# Mutating a minibinder against NUDT14

The target was the arthropod uridine diphosphate glucose pyrophosphatase NUDT14.

Target sequence: MEKIKSVKIVECDESLYLRPVRMVYEQDGNEKFWDLMRVHDSVAIVVYNTTRQKLIFVKQFRPAVYYAEVKNEDCEGDIDVKKYPPSTGLTIELCAGIVDKDQSLVETARDEVFEECGYSVPLSMFHKVTSYRSGVGVAGSLQTLYYVEVTDSMKVSDGGGNSHEGEYIEVIEMDLQEACSLIYDETAPRPPSLLVALMWFFQNKVSGKLFQKL

Starting binder: MDPGWVAKALENQSPEEVLDLITHFAVRRLRRVERRLARTGDVAEARRNARQVVDDYVRDLRELAEALAQ

Co-folded model of the target and the binder:
Amino acid sequence: MEKIKSVKIVECDESLYLRPVRMVYEQDGNEKFWDLMRVHDSVAIVVYNTTRQKLIFVKQFRPAVYYAEVKNEDCEGDIDVKKYPPSTGLTIELCAGIVDKDQSLVETARDEVFEECGYSVPLSMFHKVTSYRSGVGVAGSLQTLYYVEVTDSMKVSDGGGNSHEGEYIEVIEMDLQEACSLIYDETAPRPPSLLVALMWFFQNKVSGKLFQKL
Amino acid sequence: MDPGWVAKALENQSPEEVLDLITHFAVRRLRRVERRLARTGDVAEARRNARQVVDDYVRDLRELAEALAQ
């Protein structure tokens, strides 16, 4: 994360990744329109290490989170990284990834746990928790939440993603007390999927006494 | 994938399962190289990344073969 330097905002005339479209439709006799962005579906995984009783998360720089903190008068050209430290773009998230059209959801989840967290886990150990819509104002993509229990014997690498392909992911382990505190800690940028997952985990996988003390 | 993962995986998984994983992740990485090339047109980058995938695949297969010889 200290390696983020020289942030510059430039015009994006034609994106390789993002293509806005406009839906035009009639509602109650009125013509309406809404601008949309097609975004891939994804999986997210609650990874619980039962050997050491730790929840496993990832930490990474999210340019979109960083950019959202930059004021409108400062958001063109070079960004002053002393005024806007890149640390404001560091999020704590579940292990997650985009669904490949050539794989099932559970295969995608297994592959992300392997690559991001370093655990080699059989498909049969993954349990679907729920699914929900993300970014409903613009994208509406589906995210599916899985749960998996792992052991230290299943850890085959340090994880961290594929650095040869520009992925820089830090693996974070939290005991149950730390993870519980994260639910309401607004100083740590985190997506709603993490909050859903933690509330589900403490309600369903941990005795009620610990969760009630929150 | 970092060196040494094959030996660790063999502590809990059969050689057949580990062979399947070696192949699966090599193919997955090559498909990502192809998709990135289609987006960027950067042939030199694609060649470097594909060579890395092949080198890792050979290394991983050699490690599996060495473990089976013991």

Every structure here, and every gain, loss or tie, came from computation rather than measurement.

## 1. p.Trp5Val and p.Phe25Leu

Together, p.Trp5Val and p.Phe25Leu were predicted to be neutral for affinity. In the binder's first helix, Val5 kept tryptophan's contacts with target Phe114 and Val156. In its second, Leu25 still lay against target Asp111, Phe114 and Glu115. The smaller hydrophobic side chains reached the same partners, but their separate effects were unresolved. The starting design remained the baseline.

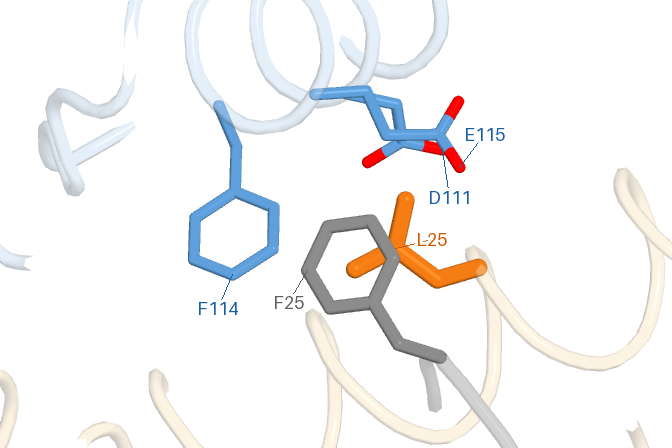
Binder p.Phe25Leu beside target Asp111, Phe114 and Glu115, with the old side chain gray, the new one orange and target residues blue. Dashes in these pictures mark polar contacts in a single prediction; only those that persist from model to model count as bonds in the text.

## 2. p.Gln52Asn

With p.Gln52Asn, the modelled binder gripped the target about as well as the baseline. Gln52, in the third helix, had rested against target His164, which the shorter asparagine only grazed. That contact apparently contributed little, and glutamine stayed.

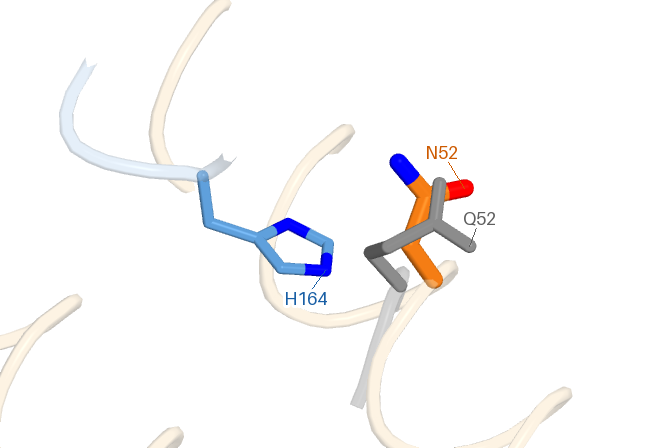
Binder p.Gln52Asn and target His164.

## 3. p.Arg31Tyr

Predicted affinity following p.Arg31Tyr turned out essentially unchanged. The second-helix arginine had formed a salt bridge with Asp102 in a target loop, whereas tyrosine found no lasting partner. Exposed salt bridges compete with water and often add little, which may explain the tie. The mutation was not kept.

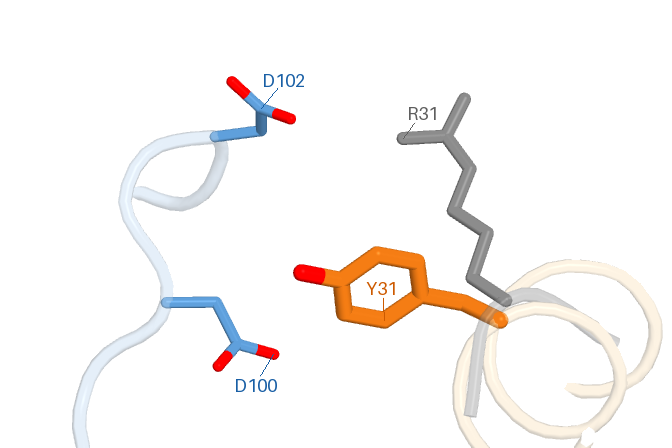
Binder p.Arg31Tyr near target Asp100 and Asp102.

## 4. p.His24Ser

The p.His24Ser mutation left the design a stronger binder in the prediction. His24, in the second helix, had leaned on target Asp111 and hydrogen-bonded to it. Serine kept a hydrogen bond there and added bonds to target Gln103 and Arg110. A small hydroxyl group, able to both donate and accept, plausibly fitted this polar patch better than a ring.

Elsewhere, binder Gln13 gained contact with target Val121 and Pro122, while binder Arg28 lost its salt bridge to target Glu115. This design became the baseline.

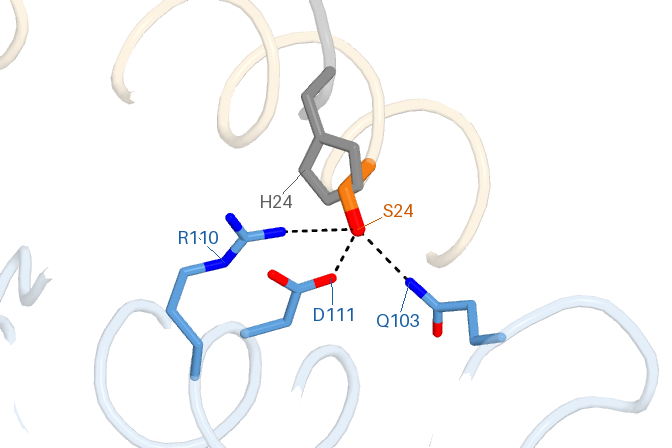
Binder p.His24Ser with target Gln103, Arg110 and Asp111.

## 5. p.Gln13Asn

The p.Gln13Asn mutation had no clear effect on computed affinity. From the loop between the binder's first and second helices, Gln13 had hydrogen-bonded to target Ser120 and nestled against Ser120, Val121 and Pro122. Asparagine lost some of that packing but retained Pro122 and bonded to Ser120, including its backbone. Either amide seemed adequate, and Gln13 stayed.

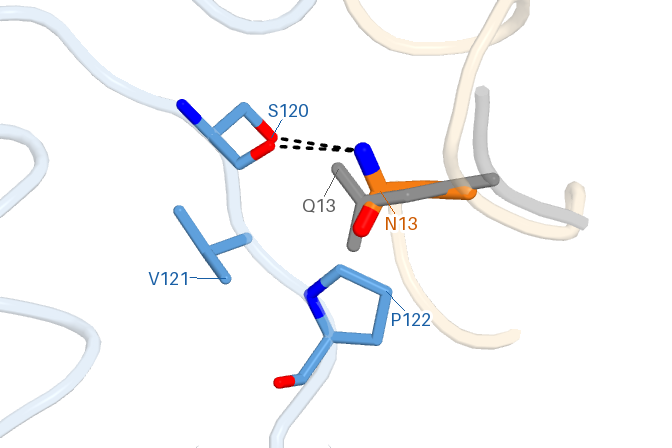
Binder p.Gln13Asn beside target Ser120, Val121 and Pro122.

## 6. p.Glu17Gln

Carrying p.Glu17Gln, the binder was expected to hold the target about as firmly as before. Glu17, early in the second helix, had only brushed target Arg110 and Pro122, and glutamine brushed Pro122 alone. The negative charge therefore looked dispensable. The baseline did not change.

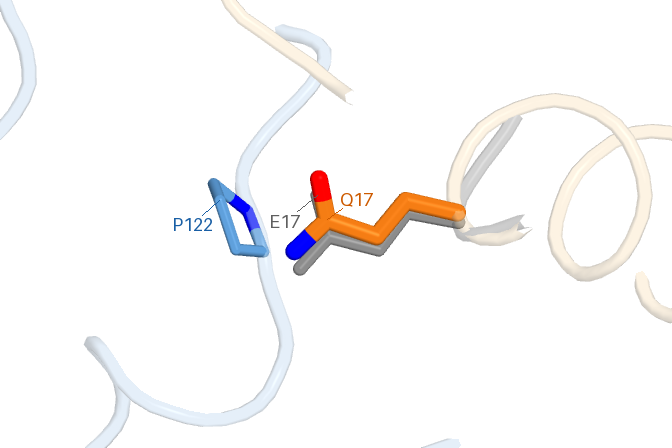
Binder p.Glu17Gln and target Pro122.

## 7. p.Gln13Tyr

After p.Gln13Tyr, predicted affinity came out far lower. The complex could not be modelled reliably, so there were no new contacts to interpret. Since glutamine and asparagine both suited the target's Ser120–Pro122 loop, one possible reason was that a bulky aromatic ring could not fit where an amide had bonded. The mutation was dropped.

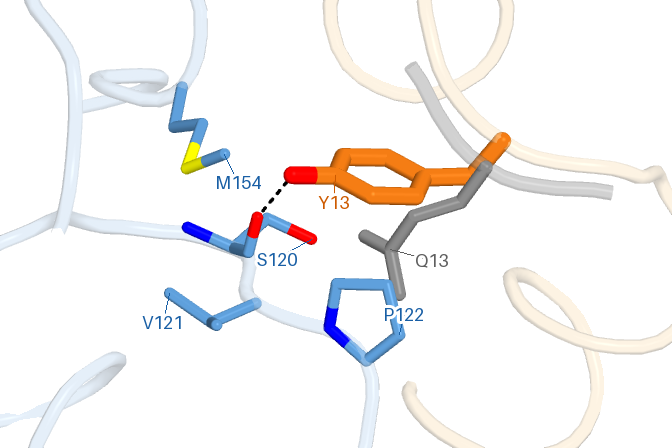
Binder p.Gln13Tyr near target Ser120, Val121, Pro122 and Met154.

## 8. p.Ala38Met

The p.Ala38Met mutation gave an equally good binder by computation. Ala38, late in the second helix, had skimmed target Leu16 and Tyr17. Methionine offered more hydrophobic surface but settled against neither, although neighboring binder Arg39 picked up contact with Leu16. Alanine was retained.

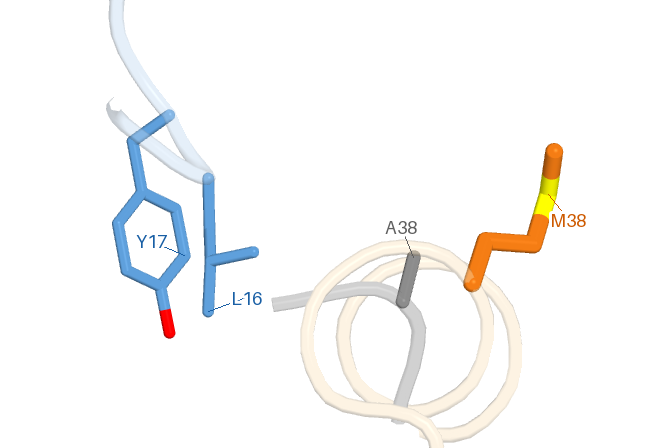
Binder p.Ala38Met near target Leu16 and Tyr17.

## 9. p.Glu17Lys

The p.Glu17Lys mutation sharply reduced predicted affinity. No dependable binding arrangement emerged, leaving the cause uncertain. Neutral glutamine had been tolerated here, so losing glutamate's charge was unlikely to be the whole explanation. Introducing a positive charge near target Arg110 was a more plausible problem. Glu17 stayed.

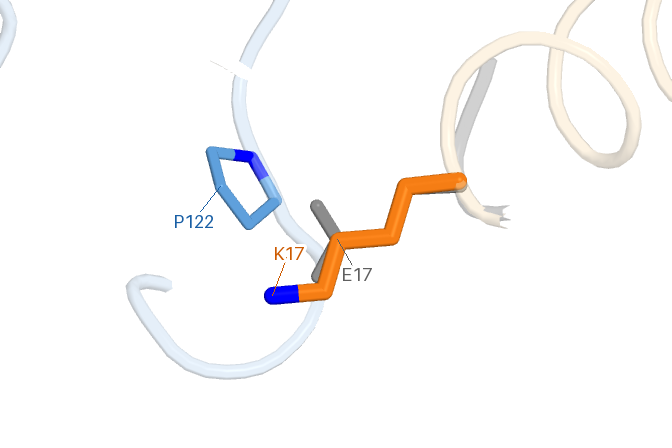
Binder p.Glu17Lys and target Pro122.

## 10. p.Arg35Asp

With p.Arg35Asp, the predicted grip on the target was about the same. This second-helix position lost its salt bridge to target Asp100, and the short aspartate made no persistent contact. Meanwhile, binder Arg28 regained its bridge to target Glu115 and binder Arg39 hydrogen-bonded to target Tyr17, perhaps compensating. The charge reversal was not carried forward.

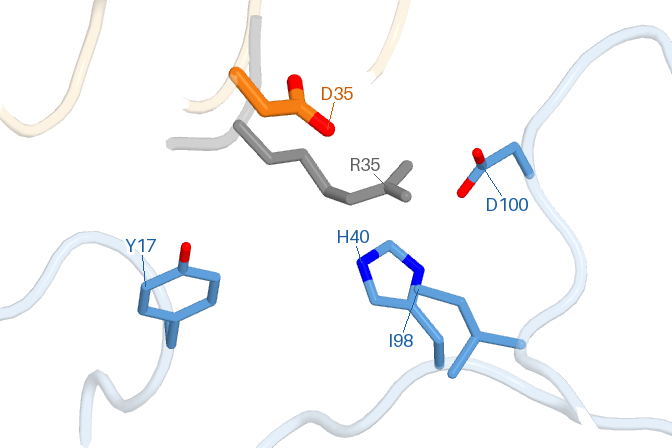
Binder p.Arg35Asp near target Tyr17, His40, Ile98 and Asp100.

## 11. p.Trp5Met and p.Ser24Arg

Computed affinity following p.Trp5Met and p.Ser24Arg was far lower. Binder Met5 kept contact with target Val156 but lost Phe114. Binder Arg24 traded serine's hydrogen bonds for packing against target Gln103, Glu107 and Asp111, with salt bridges to both acids, but it also sat close to the positively charged target Arg110.

Lost aromatic packing, crowding or charge repulsion could each have contributed, and the paired design could not separate them. Both mutations were discarded.

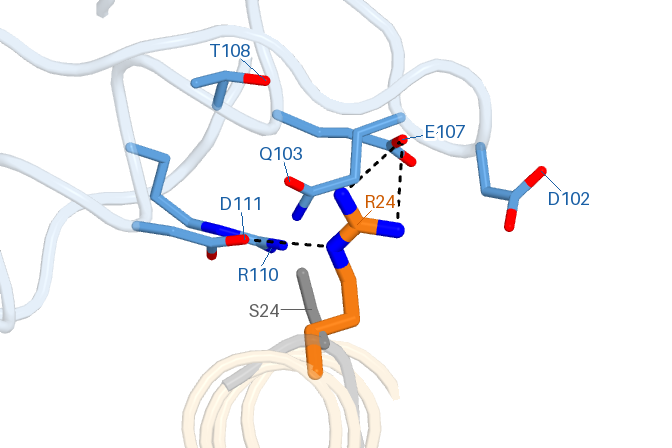
Binder p.Ser24Arg among target Asp102, Gln103, Glu107, Thr108, Arg110 and Asp111.

## 12. p.Trp5Val

On its own, p.Trp5Val made the binder weaker in the model. Valine still touched target Phe114 and Val156, but presumably covered them less fully than tryptophan's broad ring. Binder Met1 also lost contact with target Ser157, and binder Gln13 with target Val121.

The same mutation had been part of a tie in design 1, but alongside Leu25 and His24, so its cost may have depended on context. Trp5 stayed.

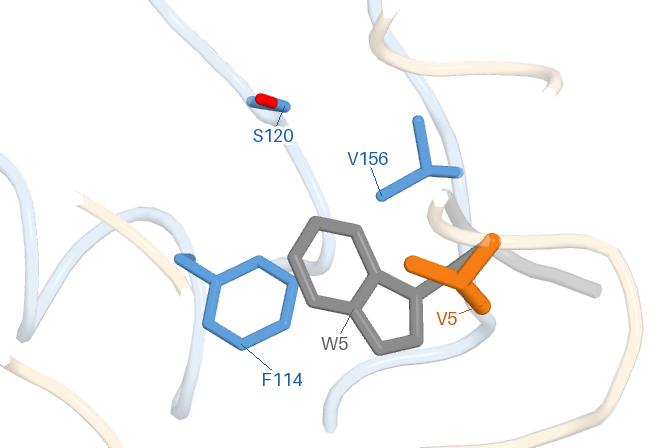
Binder p.Trp5Val with target Phe114, Ser120 and Val156.

## 13. p.Arg39Lys

The p.Arg39Lys mutation was neutral for modelled affinity. At the far end of the binder's second helix, lysine lay against target Tyr17 as arginine had. Both have long hydrocarbon stems that can rest on an aromatic ring, which probably made them interchangeable. The baseline kept arginine.

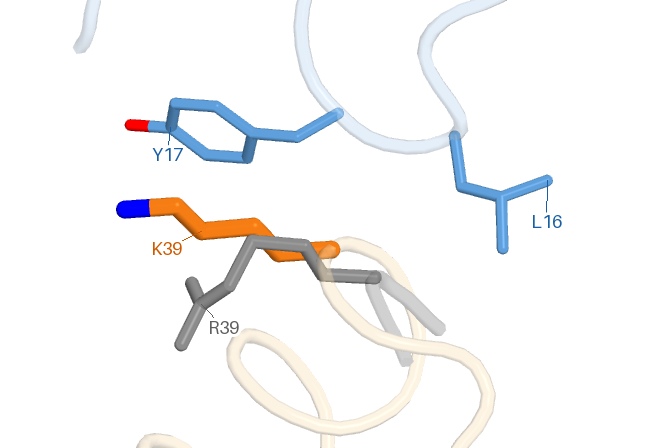
Binder p.Arg39Lys beside target Leu16 and Tyr17.

## 14. p.Arg28Leu

With p.Arg28Leu, the design was predicted to grip about equally well. Arg28, midway along the second helix, had hydrogen-bonded to target Gln103, formed a salt bridge with Glu112 and pressed against both of them and Asp111. Leucine kept only the Asp111 contact, and binder Ser24 lost its bond to Gln103. However, binder Arg32 took up a bridge to Glu112, suggesting that the arginines could cover for each other. The mutation was not adopted.

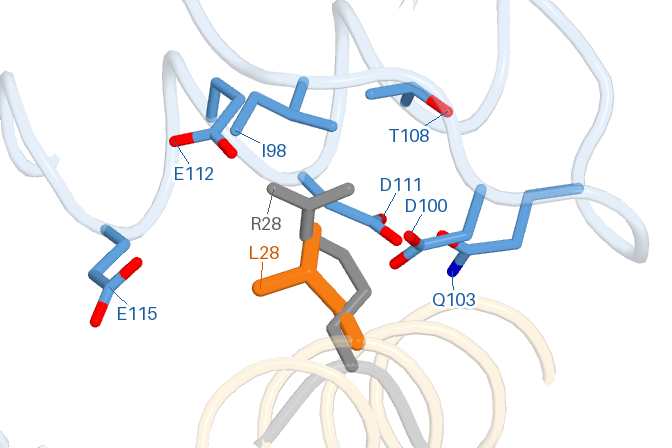
Binder p.Arg28Leu among target Ile98, Asp100, Gln103, Thr108, Asp111, Glu112 and Glu115.

## 15. p.Asp2Pro and p.Ala7Pro

Predicted affinity following p.Asp2Pro and p.Ala7Pro turned out higher. In the binder's N-terminal loop, Asp2 had had no regular partner, whereas Pro2 rested against target Ser157. Position 7, in the first helix, made no sustained target contact with either side chain.

Proline restricts the backbone and might have steadied this end of the binder, though it often disrupts helices. Neither mutation was tested alone, so the credit belonged to the pair. Both entered the baseline.

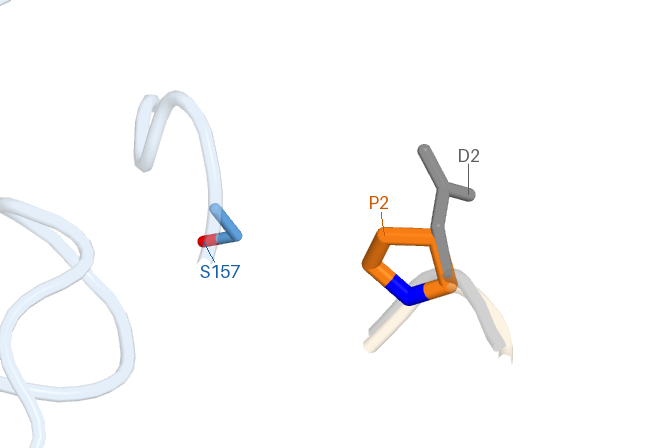
Binder p.Asp2Pro and target Ser157.

## 16. p.Asn12Thr

The p.Asn12Thr mutation left a stronger predicted binder. At the end of the first helix, Asn12 had hydrogen-bonded to the backbone of target Ser153. Threonine made a packing contact with that residue instead. Its compact, branched side chain may have fitted snugly enough to outweigh the lost bond. This became the new baseline.

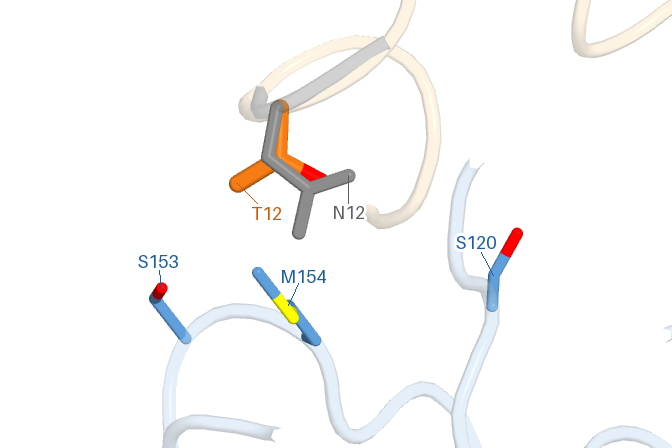
Binder p.Asn12Thr near target Ser120, Ser153 and Met154.

## 17. p.Leu21Gly

The p.Leu21Gly mutation reduced computed affinity. Leu21, in the second helix, had sat against target Arg110 and Phe114, while glycine merely grazed Arg110. Binder Gln13 also lost its packing against target Ser120 and Val121, though it gained a bond to the Ser120 backbone. Removing leucine probably left a hydrophobic gap, and glycine may have loosened the helix too. Leu21 was retained.

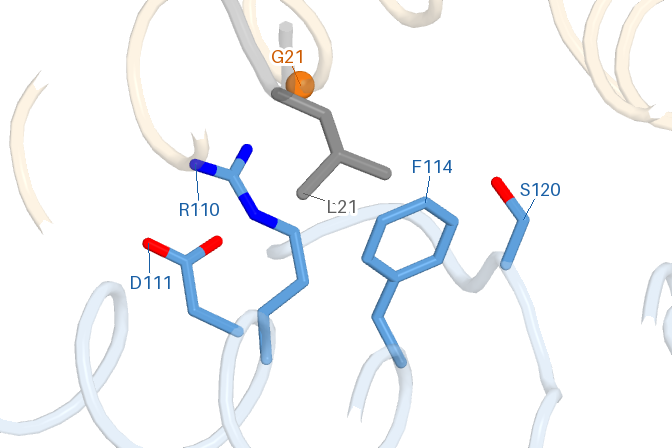
Binder p.Leu21Gly with target Arg110, Asp111, Phe114 and Ser120.

## 18. p.Asn49Leu and p.Ala67Glu

With p.Asn49Leu and p.Ala67Glu, both in the third helix, the modelled grip stayed about the same. Asn49 had lightly touched target His164 and Glu165, and leucine settled against Glu165. Position 67 engaged the target neither before nor after. Binder Arg36 also gained a hydrogen bond to the Glu165 backbone, and binder Gln52 to His164, yet these additions brought no clear benefit. Neither mutation was kept.

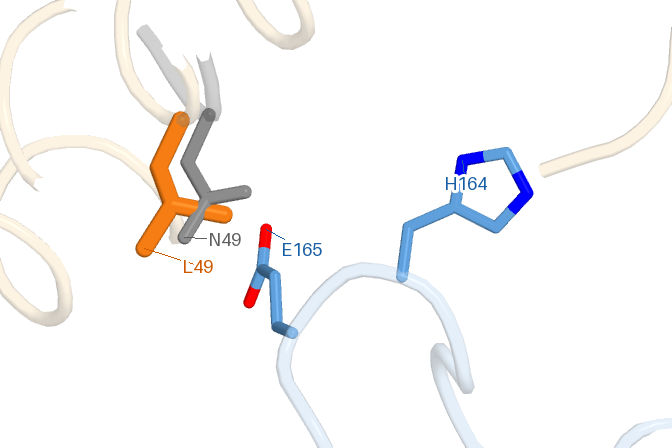
Binder p.Asn49Leu beside target His164 and Glu165.

## What the predictions favored

The best binder was design 16, carrying p.Asp2Pro, p.Ala7Pro, p.Asn12Thr and p.His24Ser. Its predicted binding was far better than the starting design's, and its interface was modelled with confidence.

Final binder: MPPGWVPKALETQSPEEVLDLITSFAVRRLRRVERRLARTGDVAEARRNARQVVDDYVRDLRELAEALAQ

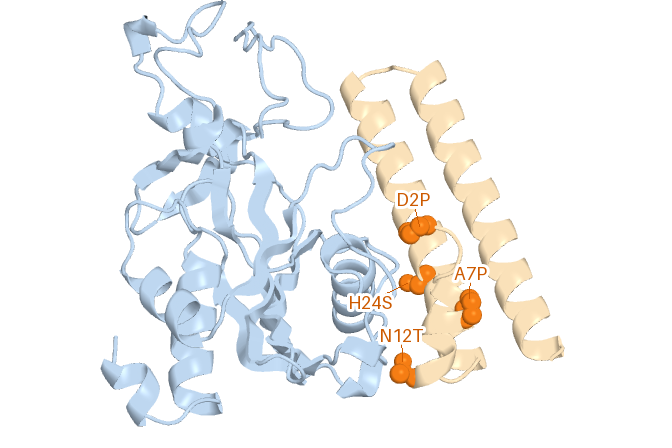
The final complex, with the target pale blue, the binder pale orange and side chains differing from the start shown as orange spheres.

The predictions favored substantial hydrophobic side chains around target Phe114. Binder Trp5 covered it and Val156, while Leu21 bridged it and Arg110, and shrinking either alone was costly. Binder Phe25 also contacted Phe114, with leucine tolerated in one paired design.

Nearby, compact side chains were favored: binder Ser24 for target Gln103, Arg110 and Asp111, and Thr12 for target Ser153. An amide at binder position 13 suited target Ser120, and the prolines at 2 and 7 helped as a pair.

Binder arginines 28, 31, 32 and 35 faced the target's acidic residues, including Asp100, Asp102, Glu112 and Glu165. Arg28, Arg31 and Arg35 were each replaceable, although their joint removal was untested. Extra contacts around target His164 and Glu165 offered no evident gain.

The predictions argued most strongly against tyrosine at binder position 13, lysine at 17, and methionine at 5 combined with arginine at 24. Overall, they favored keeping Phe114 well covered, fitting small polar groups beside it and keeping positive charge away from target Arg110.